# Side-chain edits to a minibinder against a Myxococcota AAA family ATPase

Target sequence: MNQDELFETLRALLRDVLKARFDGAAYAKLARAHGYADGYMRALLDAGLVDRNELLDLVGNERRRFVDEVPAYHAA

Starting binder sequence: SIDLYKVDYSDPKVSRFFRSAARKLLRRARRRGDEGMLYVARTALELVRAMVEAVRDDPGEDVSAAGRAIALLLVAALGPQVLRELERVVS

Computed backbone of the complex, before any changes:
């Protein structure tokens, strides 16, 4: 299994979490988005399918990319 | 070959297939005593349940990323034949 394919799907799940938080989505939708991302990440790590440090880097990078796309995050 | 971005994961045929494949993985993992496979199988079942509930609660909710995640976990654990079987389910 190519780790890049696994990570592309993780990026999508993480963006769903970030978007739900930014949009003020209903609690159930935010909780589901979190559950998908958390469950998938845990399965990837516990089954040894991905490198932990690369996964953590991906999470940080995705948060930064989302912030860059939403100008309101840049307002100090 | 199947394009996972074009699959309709809200289709009950897809969630039924995912559940069946995850149960097959669970049986295999139990037979082999493979804790990693057990974890993946249980996780896949939990994700399928959440996806089905999301579609039931809000039929317009986009579950594509969740569906792709389930498919990739099952491929990693059961092999690429999962994609061929999924293609038959959606064709």
């Amino acid at each position: 299994m190519n780790q890049d394919e696994l990570f592309e799907t993780l990026r999508a799940l993480l963006r769903d979490v970030l978007k739900a938080r930014f949009d003020g989505a209903a609690y159930a939708k935010l909780a589901r988005a979190h559950g998908y991302a958390d469950g998938y990440m845990r399965a990837l790590l516990d089954a040894g399918l991905v490198d932990r440090n690369e996964l953590l880097d991906l999470v940080g990078n995705e948060r930064r990319r989302f912030v860059d796309e939403v100008p309101a995050y840049h307002a100090a | 070959s199947i394009d996972l971005y074009k699959v309709d994961y809200s289709d009950p045929k897809v969630s039924r297939f995912f559940r069946s494949a995850a149960r097959k993985l669970l049986r295999r993992a139990r037979r082999r005593g493979d804790e990693g496979m057990l974890y993946v199988a249980r996780t896949a079942l939990e994700l399928v349940r959440a996806m089905v509930e999301a579609v039931r609660d809000d039929p317009g909710e986009d579950v594509s990323a969740a569906g792709r995640a389930i498919a990739l976990l099952l491929v990693a654990a059961l092999g690429p034949q999962v994609l061929r079987e999924l293609e038959r389910v959606v064709s």

The target was an AAA family ATPase from Myxococcota, possibly a single domain of it, and the site was mostly helical. Helix 2 of the 91-residue binder lay along target Arg32, Tyr36, Gly39, Arg42, Ala43 and Asp46. Binder helix 3 shared target Tyr36 and Ala43 and also covered target Met1, Leu6, Ala12, Leu13, Tyr40 and Leu49. From the loop between these helices, binder Glu61 formed a salt bridge with target Arg32.

All structures were computed, and the effect of each edit was inferred from the predicted complex, not measured. Every trial edited the reference, meaning the best binder design up to that point, and was compared with it.

## Trial 1: Leu47 to Glu and Arg68 to Leu

Changing Leu47 to Glu and Arg68 to Leu was predicted to be very harmful. Binder Leu47 had rested against target Tyr36, while Arg68 only grazed target Thr9 and Ala12. The variant could not be placed reliably on the target. Burying a carboxylate beside an aromatic ring is a plausible cause, but the edits were not separated, and neither was kept.

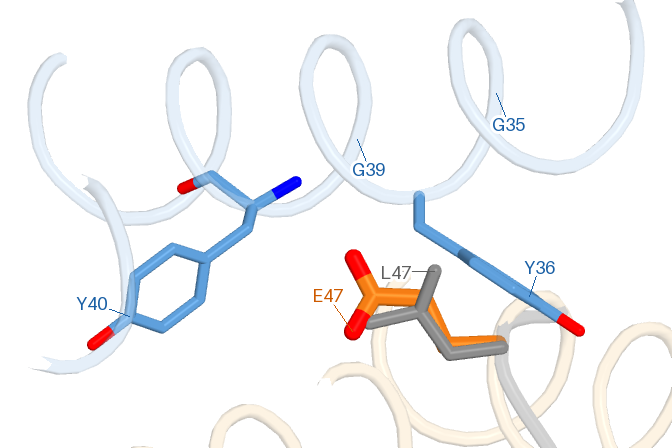
Leu47 to Glu, overlaid on the reference pose, with the old side chain gray, the new one orange and target Gly35, Tyr36, Gly39 and Tyr40 blue. Only one of the repeated predictions is pictured each time, with dashes for its possible hydrogen bonds; some don't hold up in repeat predictions, and the text doesn't count them.

## Trial 2: Gly36 to Tyr and Ala50 to Met

With Gly36 to Tyr and Ala50 to Met, the binder roughly matched the reference in silico. The new tyrosine packed against target Ala47, which glycine had hardly reached. Alanine at binder position 50 had contacted target Tyr36, and methionine extended this to target Arg32 and Gly35. The broader contact brought no net benefit, so the reference stood.

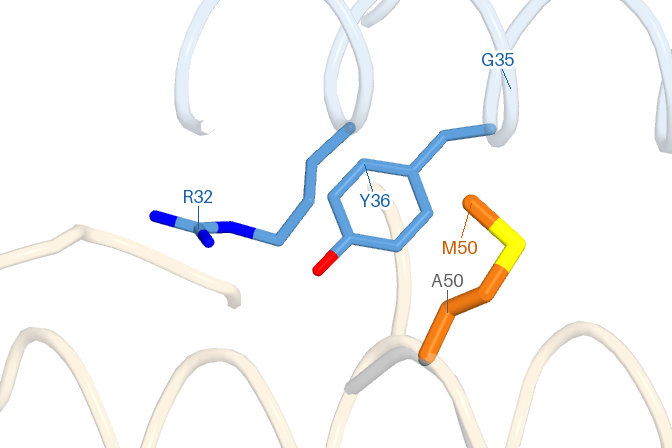
Ala50 to Met beside target Arg32, Gly35 and Tyr36.

## Trial 3: Ala66 to Gly

Ala66 to Gly was expected to give a much weaker binder and was dropped. The alanine methyl on helix 3 had sat against target Tyr36, and without it no dependable binding pose emerged. Glycine removes that nonpolar contact and makes a helix more flexible, and either effect could have mattered.

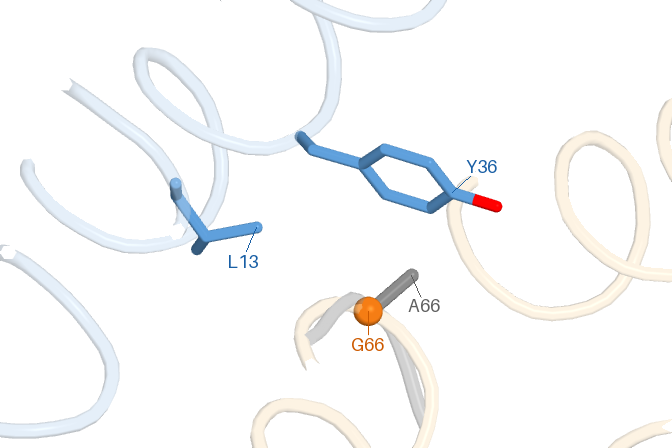
Ala66 to Gly with target Leu13 and Tyr36.

## Trial 4: Ala69 to Gly

The Ala69 to Gly variant underperformed in silico and was set aside. One turn beyond binder Ala66, Ala69 had packed against target Tyr40, whereas glycine only brushed target Thr9 and Tyr40. The methyl group probably filled a small space between the helices, although losing it cost less than at position 66.

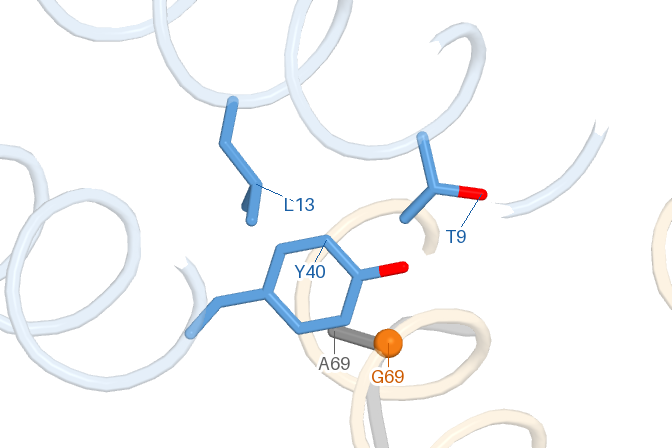
Ala69 to Gly near target Thr9, Leu13 and Tyr40.

## Trial 5: Glu61 to Leu

Glu61 to Leu was predicted to do substantial harm and was not kept. Leucine has no charge with which to replace the glutamate's salt bridge to target Arg32, and the binder's placement became uncertain. This suggests that the charge pair helped anchor the loop end of the interface.

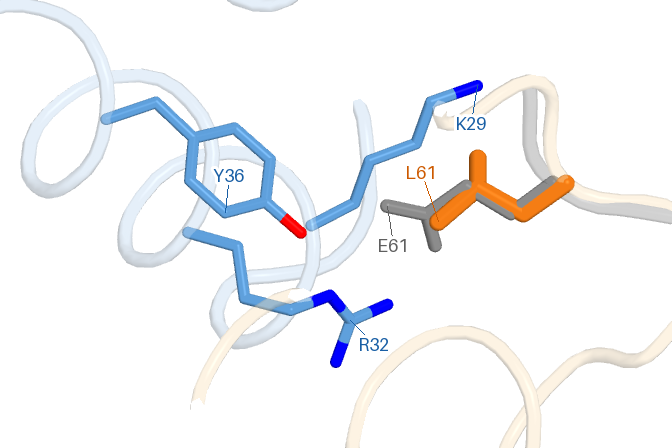
Glu61 to Leu, overlaid on the reference pose, with target Lys29, Arg32 and Tyr36.

## Trial 6: Ala66 to Glu

Changing Ala66 to Glu made the design underperform by a wide margin in silico, so alanine stayed. Where the reference had set a methyl group against target Tyr36, the variant yielded no convincing complex. Glutamate is longer and charged, and stripping water from it in this largely nonpolar spot was probably costly.

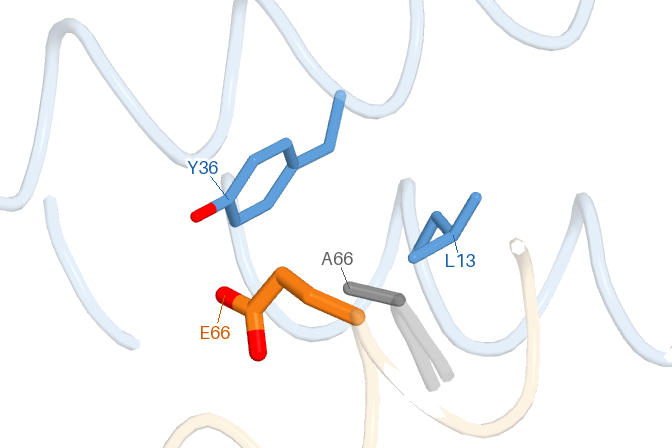
Ala66 to Glu beside target Leu13 and Tyr36.

## Trial 7: Tyr39 to His and Ala69 to Gln

The design carrying Tyr39 to His and Ala69 to Gln was expected to be a far weaker binder and was discarded. Binder Tyr39 had lain against target Arg42 and Asp46, and Ala69 against target Tyr40. The new contacts could not be modelled with confidence. A long polar glutamine may have fitted poorly between the helices, but the histidine could also have contributed.

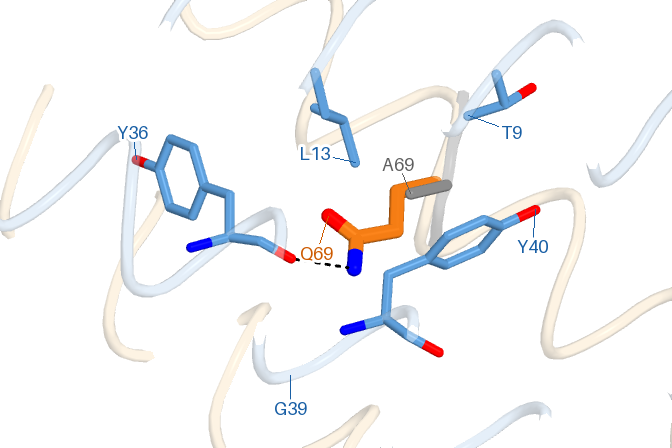
Ala69 to Gln among target Thr9, Leu13, Tyr36, Gly39 and Tyr40.

## Trial 8: Leu38 to Val

Leu38 to Val was predicted to be helpful, and the variant became the reference. Neither side chain at this helix 2 position touched the target consistently, so the contacts did not explain the gain. An indirect effect on the binder's own packing is possible.

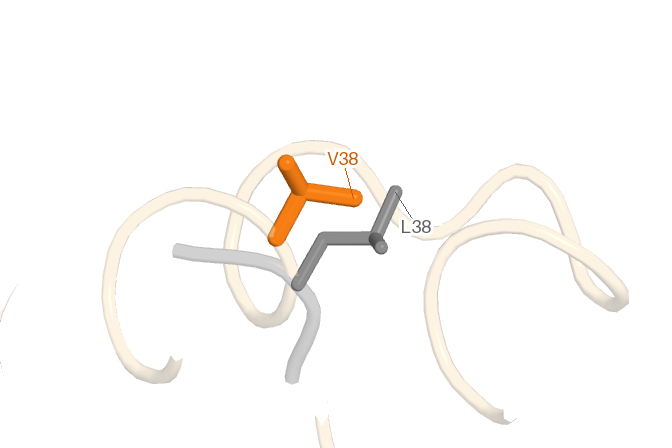
Leu38 to Val, with no target residue near enough to be drawn.

## Trial 9: Ala76 to Met

With Ala76 to Met, the design heavily underperformed the new reference in silico, and the edit was dropped. Alanine had packed against target Leu49. Methionine kept that contact and also reached target Met1. Although its chemistry suited these nonpolar neighbours, its bulk may have kept this part of helix 3 from seating closely.

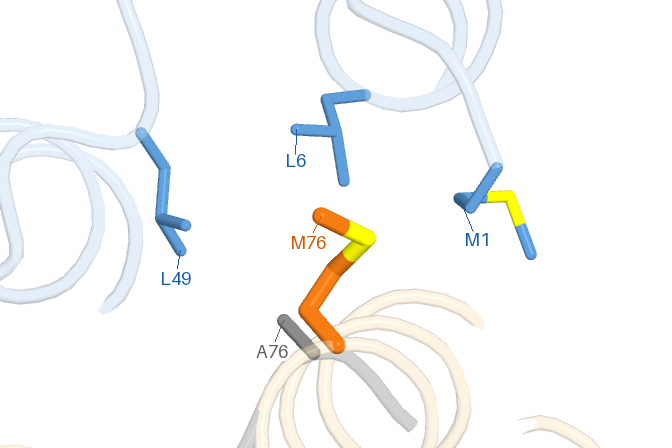
Ala76 to Met with target Met1, Leu6 and Leu49.

## Trial 10: Leu72 to Met

Leu72 to Met was predicted to be harmless but offered no advantage, so leucine remained. It had contacted target Met1 and Leu6, to which methionine added target Glu5 and Tyr40. The position appeared to accept either hydrophobic side chain, perhaps because the two are similar in volume.

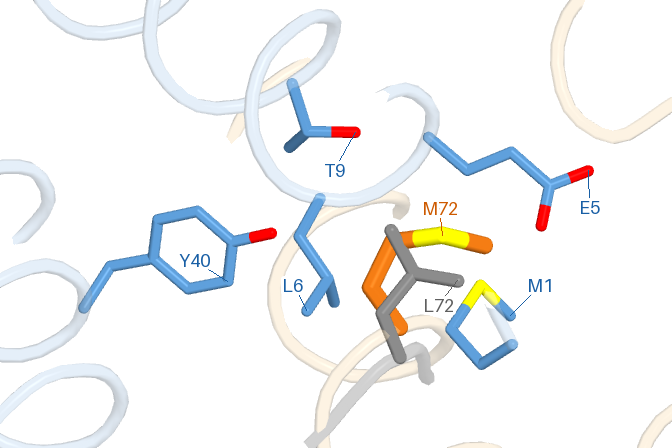
Leu72 to Met among target Met1, Glu5, Leu6, Thr9 and Tyr40.

## Trial 11: Ala50 to Leu and Met51 to Ser

Together, Ala50 to Leu and Met51 to Ser were expected to make a stronger binder, and both joined Val38 in the reference. Binder Ala50 had contacted target Tyr36 through packing and a backbone hydrogen bond. Leucine lost that bond but covered target Gly35 as well as Tyr36. Binder position 51 only skimmed the tyrosine before and after.

Leucine may have filled the space that glycine leaves on the target helix. However, neither edit was tested alone, and methionine had reached the same surface in trial 2 without a net gain, so the credit belongs to the pair.

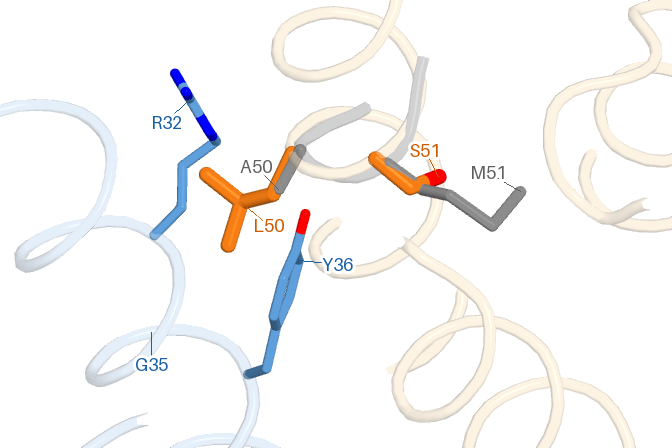
Ala50 to Leu and Met51 to Ser near target Arg32, Gly35 and Tyr36.

## Trial 12: Leu50 to Glu and Ala69 to Gly

Combining Leu50 to Glu with Ala69 to Gly was predicted to be severely harmful, and neither was retained. Binder Leu50 had covered target Gly35 and Tyr36, and Ala69 had met target Tyr40, but the variant had no well-defined bound position. Ala69 to Gly alone had cost less on an earlier reference, which suggests that a charge at position 50 added to the damage.

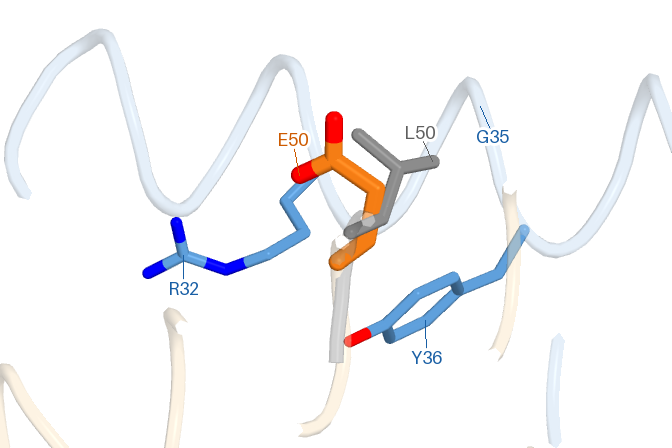
Leu50 to Glu with target Arg32, Gly35 and Tyr36.

## Trial 13: Ala54 to Leu and Ala76 to Ile

The variant with Ala54 to Leu and Ala76 to Ile greatly underperformed in silico and was rejected. The alanines had touched target Arg32 and Leu49, respectively, and with both enlarged the modelled complex was unreliable. Crowding at binder position 76 would agree with trial 9, although an effect of Leu54 could not be excluded.

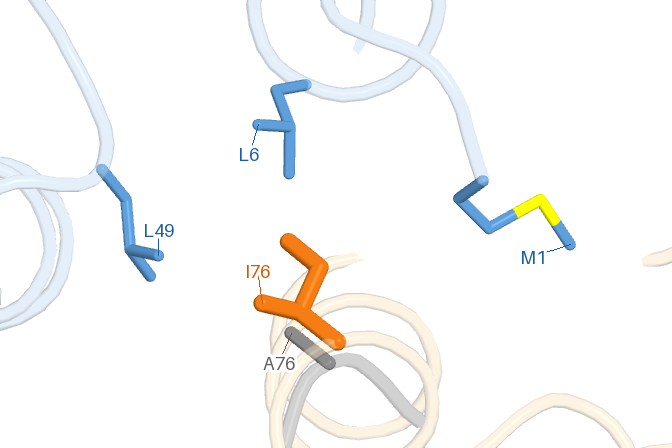
Ala76 to Ile beside target Met1, Leu6 and Leu49.

## Trial 14: Tyr39 to Arg

Tyr39 to Arg outperformed the reference in silico and was carried forward. The tyrosine had packed against target Arg42, Ala43 and Asp46. Arginine concentrated on Asp46, lying against it and forming a salt bridge, while neighbouring binder Val40 gained contacts with target Ala43, Asp46 and Ala47. The benefit plausibly came from complementing the acidic side chain, along with closer seating of this stretch of helix 2.

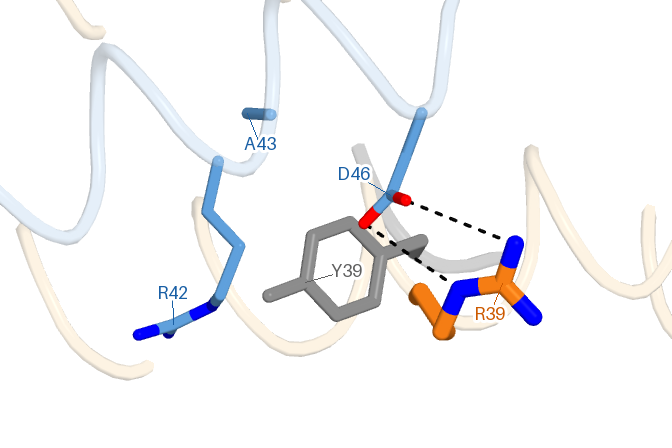
Tyr39 to Arg with target Arg42, Ala43 and Asp46.

## Trial 15: Ala54 to Gln

Ala54 to Gln left the expected binding strength about the same and was not adopted. Alanine had simply rested against target Arg32, whereas glutamine packed against and hydrogen-bonded to target Arg32 and Tyr36. Such bonds replace ones that polar groups would otherwise make with water, which may explain the lack of gain.

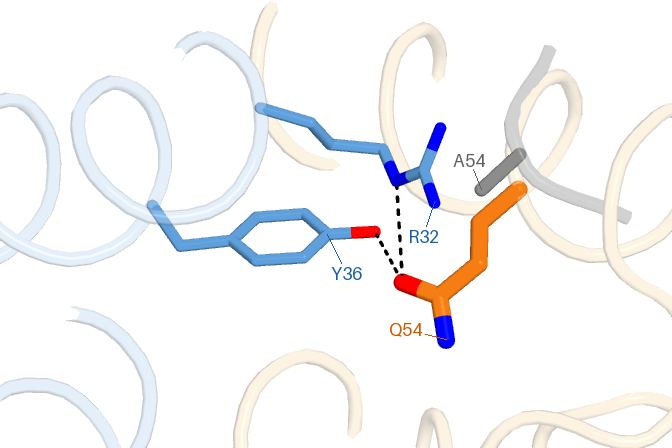
Ala54 to Gln near target Arg32 and Tyr36.

## Trial 16: Ala66 to Phe

Ala66 to Phe was expected to produce a weaker binder and was not kept. Phenylalanine preserved alanine's contact with target Tyr36 and added target Leu13. That tyrosine also gained a backbone hydrogen bond with binder Leu47, a hydrogen bond with binder Ser51 and packing from binder Ile70. The large ring may have forced a less favorable fit around it. The loss was milder than with glycine or glutamate, though those were tested on an earlier reference.

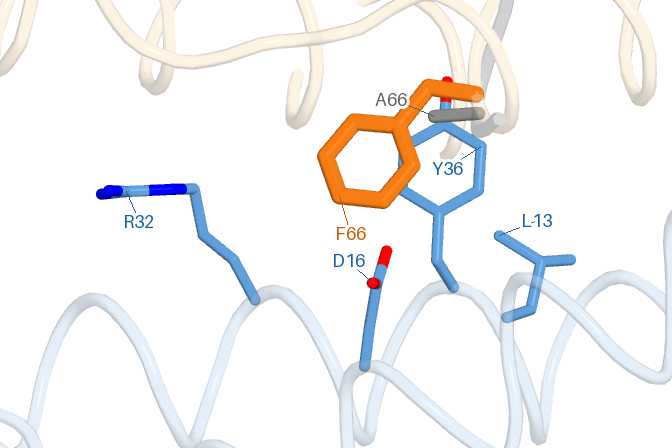
Ala66 to Phe among target Leu13, Asp16, Arg32 and Tyr36.

## Trial 17: Leu50 to Ile

Leu50 to Ile was predicted to be harmless, with no clear gain, and the reference was unchanged. Isoleucine retained leucine's contacts with target Gly35 and Tyr36 and also reached target Arg32. Elsewhere, binder Glu46 formed a salt bridge with target Arg42. Either branched hydrophobic side chain seemed sufficient to cover this patch.

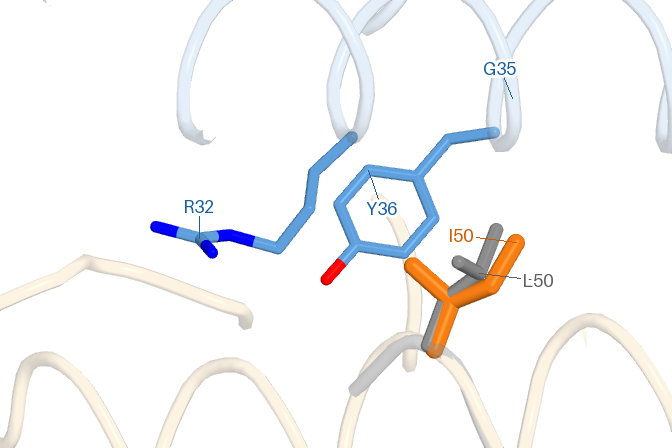
Leu50 to Ile beside target Arg32, Gly35 and Tyr36.

## The design with Leu38 to Val, Tyr39 to Arg, Ala50 to Leu and Met51 to Ser

The highest-ranked design was the variant from trial 14, which was expected to be a much stronger binder than the start and had a confidently predicted interface.

Final binder sequence: SIDLYKVDYSDPKVSRFFRSAARKLLRRARRRGDEGMVRVARTALELVRLSVEAVRDDPGEDVSAAGRAIALLLVAALGPQVLRELERVVS

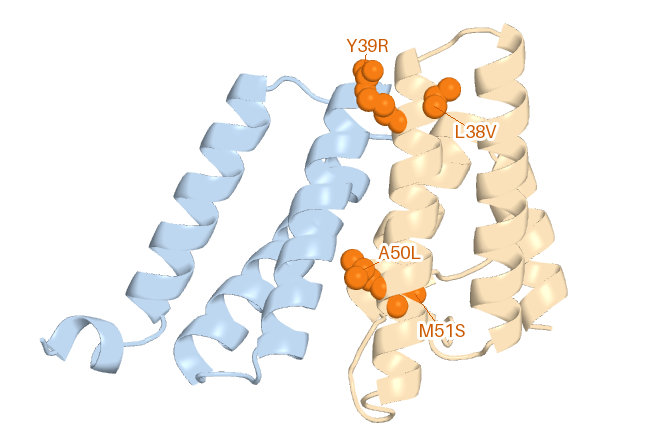
The whole final complex, with the target pale blue, the binder pale orange and the side chains that differ from the start as orange spheres.

## What this target wants from a binder

The predictions favored two helices fitted closely around target Tyr36 and Tyr40, with a complementary charge toward each end of the site: binder Glu61 for target Arg32, and binder Arg39 for target Asp46. On helix 3, they favored alanine at binder positions 66, 69 and 76, facing target Tyr36, Tyr40 and Leu49, respectively.

Larger nonpolar side chains suited binder position 50 (leucine or isoleucine), position 72 (leucine or methionine) and probably position 47, where leucine was replaced only in a paired edit. Binder Val38 and Ser51 belonged to the favored design without a clear interface role. Binder Met37, Val40, Thr43, Ala65, Leu73 and Val75 also lined the interface, but their preferences went untested.

The predictions argued against removing the charge at binder position 61, placing glycine at 66 or 69, and adding bulk at 66 or 76. They also disfavored glutamate against target Tyr36, most directly at binder position 66. Extra contacts alone were a poor guide, since several variants touched more of the target and were predicted to bind no better, or worse.